A binder at this site had to cover exposed hydrophobic side chains on a largely helical surface while finding partners for the acidic, basic and backbone groups around them. The target was a polymerase beta nucleotidyltransferase domain-containing protein from Gammaproteobacteria, possibly just one domain of it, and the binder was an antibody Fv.

Target: MAVPNMKLDSDMLEQLIFLASSNPQVQVLWLYGSRAKGTAGPSSDWDLAVAFDPVKQSGPLGAALENRLRPELLALEWQRALGLAEGKLSVVDINQAPIPLAFAVVDANRPLYSRDEGRRLQEEARIMSQMELGYPCRQADISKHHSEE

Starting Fv: VH: DVQLQESGPSLVKPSQTLSLTCSVTGDSITRKALSWIRKFPGNRLEYMGFVFYSGVTGYNPSLKSRISITRDTSKNQYYLDLNSVTTEDTATYYCANILGSYWGQGTLVTVSA VL: DIVLTQSPATLSVTPGNSVSLSCRASQSVSGNVHWYQQKSHESPRLLIKYTSILESGIPSRFSGSGSGTDFTLSINSVETEDFGMYFCQQYYNYPYTFGGGTKLEIK

Predicted structure:
Amino acid sequence: MAVPNMKLDSDMLEQLIFLASSNPQVQVLWLYGSRAKGTAGPSSDWDLAVAFDPVKQSGPLGAALENRLRPELLALEWQRALGLAEGKLSVVDINQAPIPLAFAVVDANRPLYSRDEGRRLQEEARIMSQMELGYPCRQADISKHHSEE
Amino acid sequence: DVQLQESGPSLVKPSQTLSLTCSVTGDSITRKALSWIRKFPGNRLEYMGFVFYSGVTGYNPSLKSRISITRDTSKNQYYLDLNSVTTEDTATYYCANILGSYWGQGTLVTVSA
Amino acid sequence: DIVLTQSPATLSVTPGNSVSLSCRASQSVSGNVHWYQQKSHESPRLLIKYTSILESGIPSRFSGSGSGTDFTLSINSVETEDFGMYFCQQYYNYPYTFGGGTKLEIK
């Protein structure tokens, strides 16, 4: 049985919440993966999901590309601020994640920060509905979605 | 439990640098972050800035380049330097964790000739 | 910067009565308002986070409510140890600003 490091988790969670609140693009922040489940060790990755501020398509392909890269750029910024090695923190955009991954985030039920509680409830309801209406439950597909890497 | 305590001079002359220490007991600061806040006469509070355990800082724009927040993990201490002080910098200075759930006791610094 | 206006500036109350303290933001801060108590010669003490979540160890007679721009701290049946200053703070956008405070004093 793994014993979580409650002090380390608390200090890092404080800083993650502060980072989210300092970035207007972050509307909602969720924790998922082993740290959300309580099975993480000290070297486990930080698996985060974000609902970003909606970005209106202004036309050219460049705006669409920048929207796709927002999670990776945020992860790099936050790894630097938290003194984490590259690859130790990941961010997924909740609106771009495959439904099985988005459902894992909701199922973990660990929202850390919400700038817009209505947005959080809206995204969670969307994901639950999409999972119920259209996603076939196959164990092989689910097993490839390991959050710990 | 974690305790924070500010220390430093109670009197500083105008144009000098105000230097304060926040000493931490009950836990190591190697993975912590900290904020500095001050309270002016008349009960106005101002958030001054923060430092993360990586050394990354953020400062209130109102303080521009006058402020520096640093730390020394071997001494388990954080530091605040405020350059070129005026009488308007007279305040009680607090350190607190970055979410504000626990604070030091505060130290009054008077800036006068 | 987001300006927080607290009212009233001073509130006199007899112990046992209930009170409500107001904090109004110059723009929507959603639910990102915290409340602090500060007694004479003490540091601020976090009471309520994110509008309505009671901090661990804070008596249940304290509660918070509000949304958007208008926020309220309520104290049910004020006790003598409750007298002092009360500040709201927004955690919506940096820099995180504070209200000017409400002094709660004995009537």

All structures and effects on binding described here were computed, not measured. Numbering is sequential along each chain. Antibody residues carry VH or VL, and residues without a prefix belong to the target.

In the starting model, aromatic residues from both chains surrounded F18. VH also reached D11, E14, Q15 and the backbone around A81, while VL reached Y113 and R115. Each step was compared with the baseline, the best design up to that point.

## Step 1: CDR-H1

VH K32R brought a large predicted loss and was dropped. The lysine had formed a salt bridge with D11, and with arginine the complex could not be modelled reliably. Since the charge was preserved, the broader guanidinium group may simply have fitted poorly.

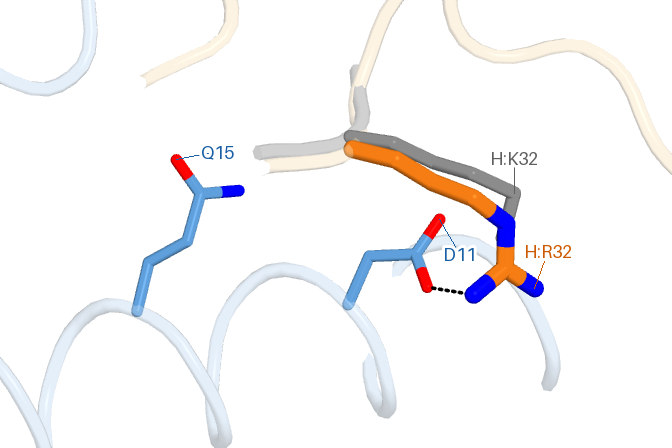
VH K32R beside D11 and Q15, with the old side chain in gray, the new one in orange and target residues in blue. The close-ups each come from a single predicted structure, whose polar contacts are dashed; the discussion ignores those that don't recur across predictions.

## Step 2: CDR-L1

With VL N32H, predicted binding was reduced, so the baseline stood. The asparagine had only grazed Y113, S114 and R115. The variant gave no dependable structure, leaving the cause unclear.

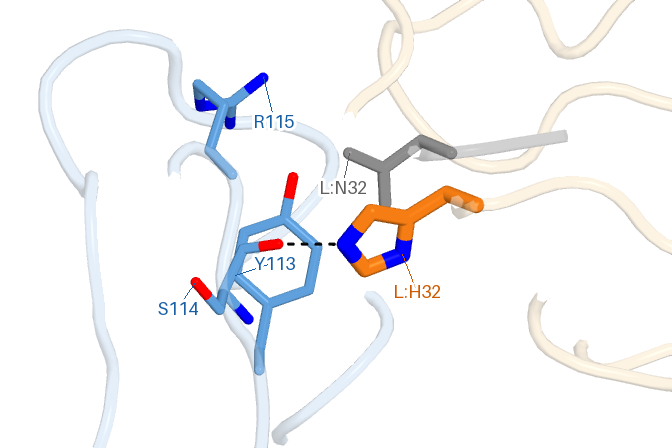
VL N32H with Y113, S114 and R115.

## Step 3: CDR-L3

VL Y96W came out far behind in the prediction and was discarded. Tyrosine had rested against F18 and hydrogen-bonded to S21 and S22. Tryptophan is bulkier and has no hydroxyl, which may have mattered, though its placement was too uncertain to tell.

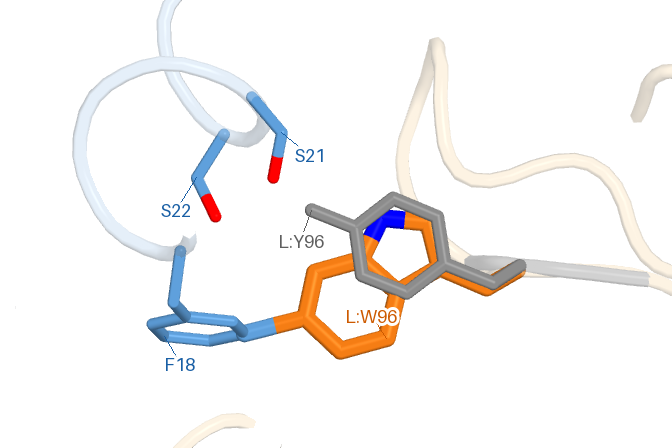
VL Y96W with F18, S21 and S22.

## Step 4: CDR-H1, H2 and L3

VH K32P + VH F50I + VH S54A + VL Y96F was expected to hurt badly and was not kept. No reliable model emerged. The mutations removed the groups that had bonded to D11, the A81 backbone, S21 and S22, along with a ring that had lain against F18. No single one could be blamed.

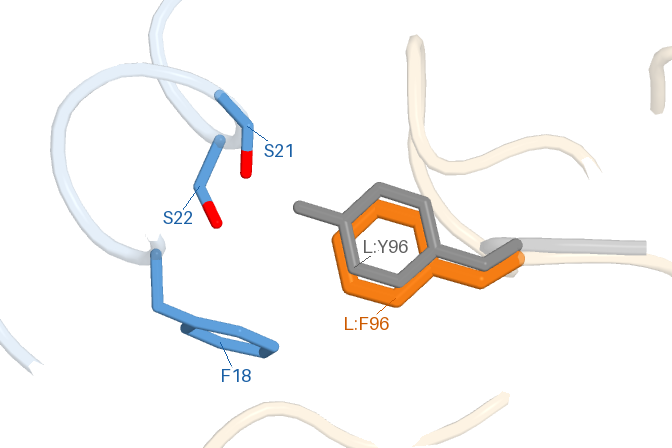
VL Y96F laid onto the earlier design's pose, with F18, S21 and S22.

## Step 5: CDR-H2, L1 and L3

VH Y53A + VL V29I + VL N32H + VL Y94Q produced a predicted gain, and all four entered the baseline. VH A53 gave up the tyrosine's contacts with M12, L82 and G83 but made a backbone hydrogen bond to Q15, and neighbouring VH S54 gained one to the R80 backbone. VL H32 now lay against Y113 and R115 and hydrogen-bonded to both, while VL Y92 and VL N93 lost their bonds to R115. VL positions 29 and 94 had no consistent target contact before or after.

The credit could not be divided. VL N32H had been unfavorable alone, so its effect apparently depended on the surrounding sequence.

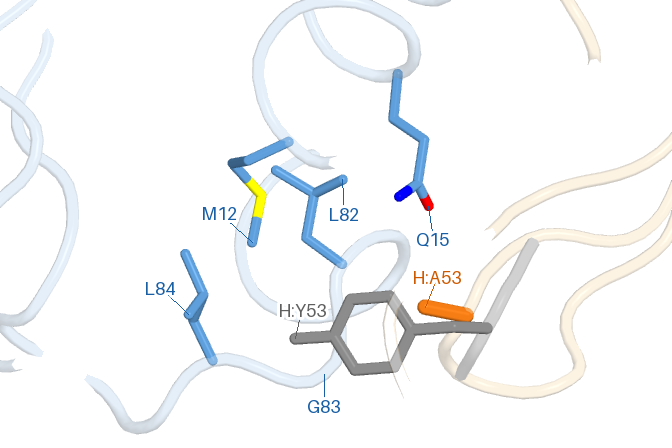
VH Y53A with M12, Q15, L82, G83 and L84.

## Step 6: CDR-H2

VH S54D sharply reduced predicted binding and was rejected. Serine had sat against A81, hydrogen-bonding to the backbone of R80 and A81. The variant had no trustworthy pose, but aspartate is larger, charged and unable to donate a side-chain hydrogen bond, all plausible handicaps so close to backbone carbonyls.

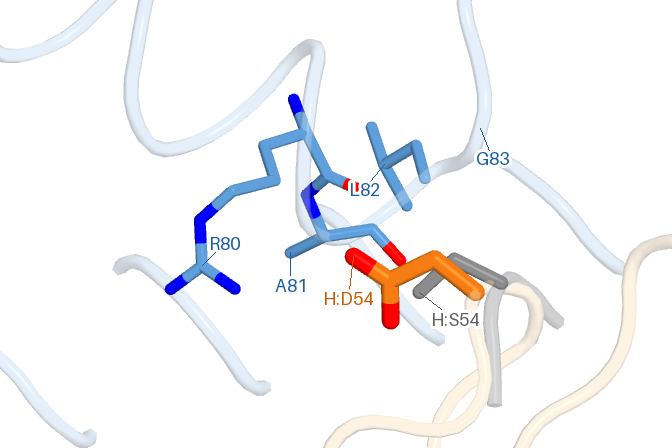
VH S54D laid onto the earlier design's pose, with R80, A81, L82 and G83.

## Step 7: CDR-H3 and L1

VH N97F + VH S101N + VH Y102F + VL S30K fell far behind in the prediction, leaving the baseline in place. Phenylalanine could not replace the hydrogen bond from VH N97 to E14, and VH I98 also lost its packing there. VH positions 101 and 102 had been marginal contacts. VL K30 still touched R115, now placing one positive charge near another. Poorer pairing of E14 and charge repulsion were both possible causes.

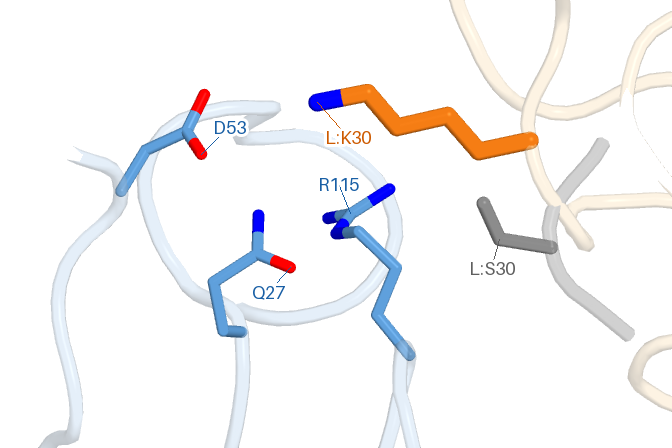
VL S30K with the target's Q27, D53 and R115.

## Step 8: CDR-H2 and L3

VH A53N + VH V56S + VL Y91Q + VL Y96L led to a predicted loss and was set aside. VL Q91 and VL L96 still met F18, but without aromatic rings, and leucine could not keep the hydrogen bond to S22. VH N53 lost the backbone bond to Q15, and VH S56 lost the valine's faint contact with R80 and A81. Bonds to E14 and R80 also disappeared, suggesting a general loosening.

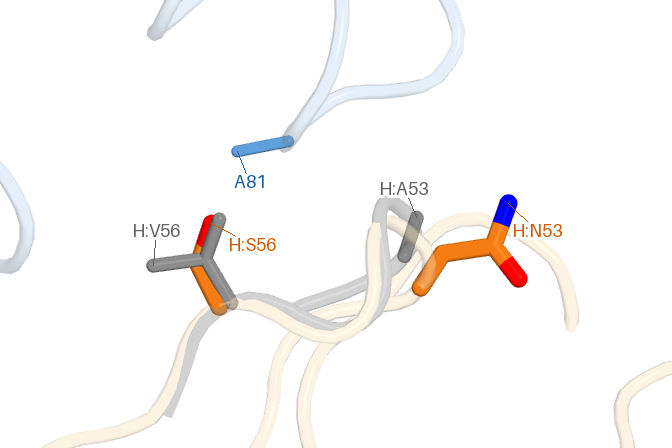
VH A53N + VH V56S near A81, with the old binder laid onto the new pose.

## Step 9: CDR-L3

VL Y96W, this time on the step 5 baseline, was expected to hurt and was not adopted. Tryptophan packed against F18 but lacked the tyrosine's bond to S22. VL Q94 gained contact with F18, while VL Y91 lost it and VL Y50 came away from Y113. The larger ring probably disturbed its neighbours, which would also fit step 3.

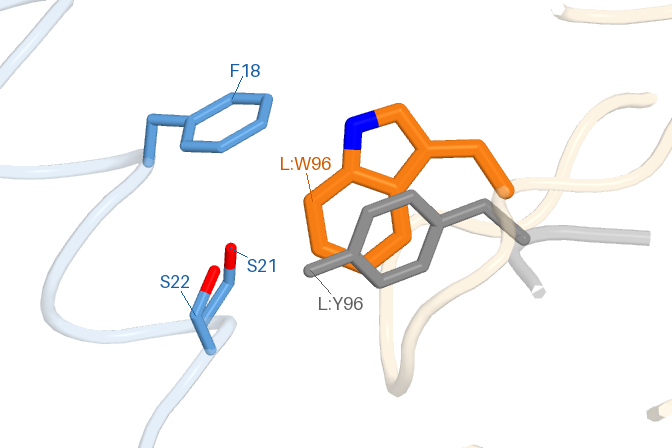
VL Y96W with F18, S21 and S22.

## Step 10: CDR-H1

For VH K32H, the predicted loss was large, and lysine stayed. The variant yielded no credible complex. Histidine is shorter and mostly neutral, a poor substitute in the salt bridge with D11. Taken with the arginine result, this suggested that both the charge and the slim, flexible shape of lysine mattered.

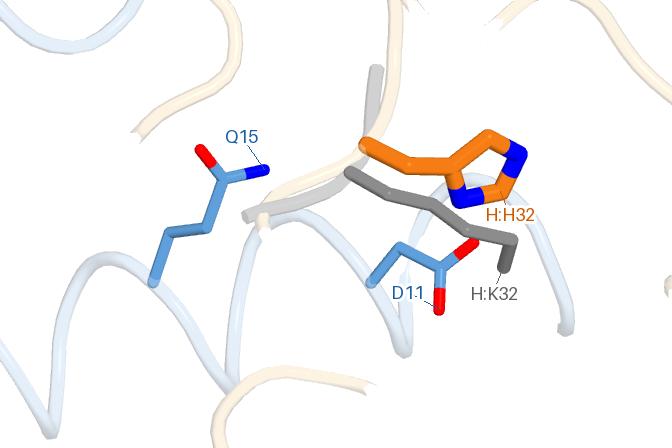
VH K32H with D11 and Q15.

## Step 11: CDR-H1, L1 and L3

VH R31H + VH A33N + VL H32Q + VL Y92D greatly reduced predicted binding and was not carried forward. VL D92 formed a salt bridge with R115, as did VH D27 with K7, but VH H31 lost the arginine's bridge to D9. VL Q32 kept only its packing against Y113. VH N33 still touched Q15, whereas VH F52 and VH A53 no longer engaged it. The new ion pairs, probably exposed to water, seemed not to offset these losses.

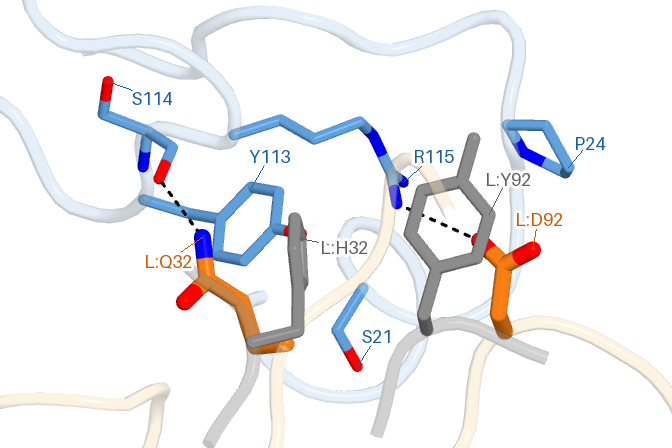
VL H32Q + VL Y92D with S21, P24, Y113, S114 and R115.

## Step 12: CDR-H2

VH S54N was expected to hurt substantially, so serine was retained. Asparagine kept the bond to the R80 backbone and the packing against A81, but lost the A81 backbone bond. In the other chain, VL H32 lost packing with R115 and VL Y50 with Y113. As neutral asparagine and charged aspartate both fared poorly, limited space was a likely common cause.

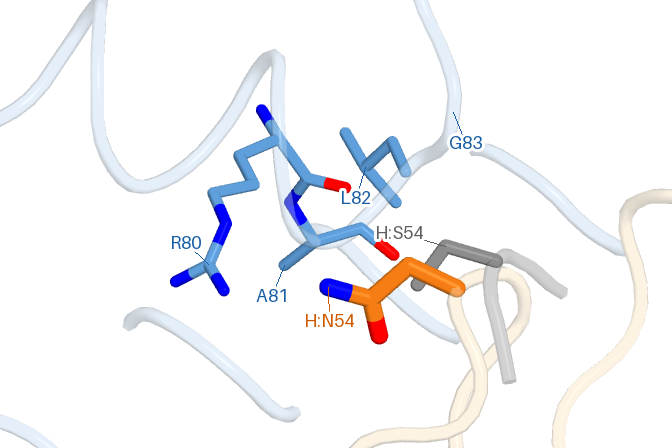
VH S54N with R80, A81, L82 and G83.

## Step 13: CDR-H2, H3, L2 and L3

VH F52I + VH I98V + VL Y50E + VL Y91D came out behind in the prediction, and the baseline held. VH I52 still reached F18 and A81 but no longer Q15 or L19, while VH V98 kept the isoleucine's partners, E14 and F18. VL E50 left I17 and Y113, and VL D91 left F18. New backbone bonds to A81 and R115 apparently did not make up for stripping aromatic cover from this hydrophobic surface.

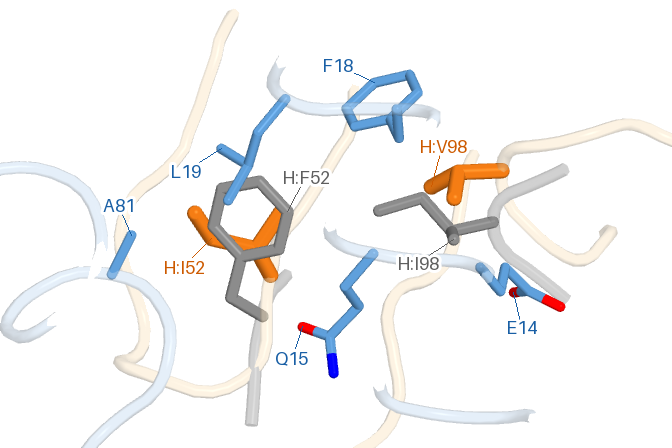
VH F52I + VH I98V with E14, Q15, F18, L19 and A81.

## Step 14: CDR-L1

VL H32L gave a predicted loss and was dropped. Leucine still packed against Y113, but lost contact with R115 and could make none of the histidine's hydrogen bonds. VL Y50 also left Y113, although VL S30 gained a bond to the R115 backbone. In this background, a polar ring appeared to suit the position better than a purely hydrophobic side chain.

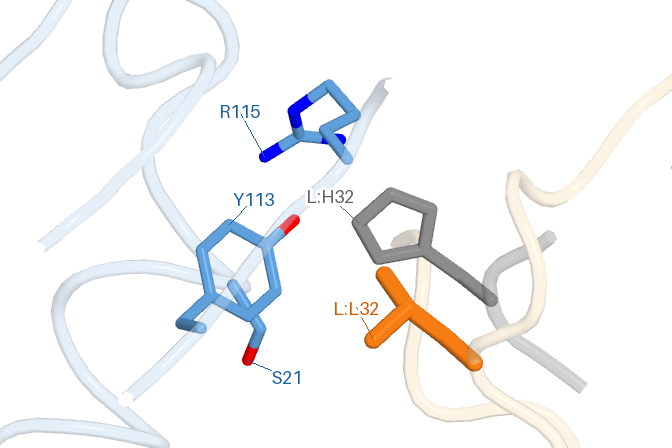
VL H32L with S21, Y113 and R115.

## Step 15: CDR-L3

With VL Y92N, predicted binding was improved, and the mutation joined the baseline. Tyrosine had leaned on R115, whereas asparagine only brushed S21, S22, P24 and R115. VL H32 exchanged its bond to Y113 for one to the S114 backbone, VH V56 settled against A81, and VH S54 lost its bond to R80. The contacts did not clearly explain the gain, though the smaller residue may have let the Fv seat more comfortably.

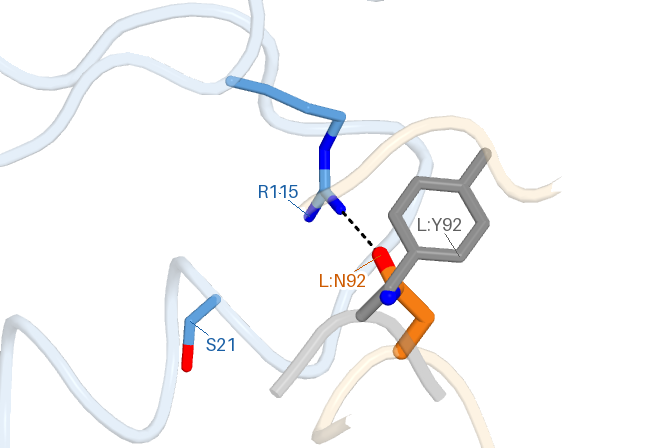
VL Y92N with S21 and R115.

## Step 16: CDR-H2, L1 and L3

VH A53L + VL H32Q + VL Y91R + VL N92Y came out behind in the prediction and was discarded. The Fv shifted on the target. The restored VL Y92 hydrogen-bonded to Y113 and R115, but VL Q32 kept only glancing contacts and VL R91 scarcely reached F18. VH L53 and VH R31 both lost their backbone bonds to Q15. A weaker hold on the helix may have outweighed the new bonds.

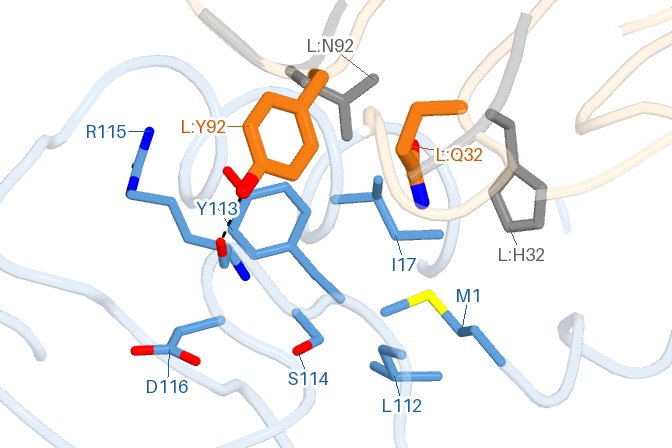
VL N92Y + VL H32Q near Y113, S114 and R115, with the old binder laid onto the new pose.

## What the predictions favored

The best design was the step 15 baseline, carrying VH Y53A + VL V29I + VL N32H + VL Y92N + VL Y94Q. Its predicted binding was greatly improved over the start, and its interface was modelled with confidence.

Final Fv: VH: DVQLQESGPSLVKPSQTLSLTCSVTGDSITRKALSWIRKFPGNRLEYMGFVFASGVTGYNPSLKSRISITRDTSKNQYYLDLNSVTTEDTATYYCANILGSYWGQGTLVTVSA VL: DIVLTQSPATLSVTPGNSVSLSCRASQSISGHVHWYQQKSHESPRLLIKYTSILESGIPSRFSGSGSGTDFTLSINSVETEDFGMYFCQQYNNQPYTFGGGTKLEIK

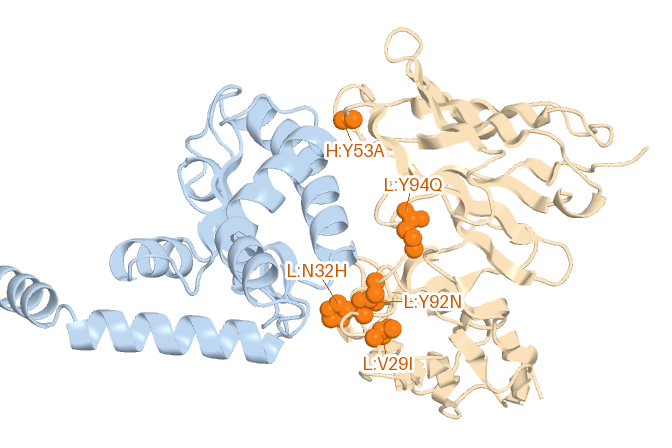
The whole final complex, with the target in pale blue, the binder in pale orange and side chains that differ from the start as orange spheres.

The predictions favored a hydrophobic, largely aromatic enclosure for F18, built from VH F50, VH F52, VH I98, VH L99, VL Y91 and VL Y96, with VL Y50 covering I17 and Y113. Around it they favored specific polar partners: lysine at VH 32 for D11, a small serine at VH 54 for the A81 backbone, and histidine at VL 32 beside Y113, S114 and R115, though only in the company of the other retained mutations. VH N97 paired with E14, and the backbones of VH R31 and VH A53 held Q15. At VL 92, asparagine was preferred to tyrosine.

The changes to avoid, according to the predictions, were arginine or histidine at VH 32, larger side chains at VH 54, tryptophan at VL 96 and leucine at VL 32. Replacing the rings around F18 or the partner of E14 also looked unfavorable, although those mutations were tested only in combinations.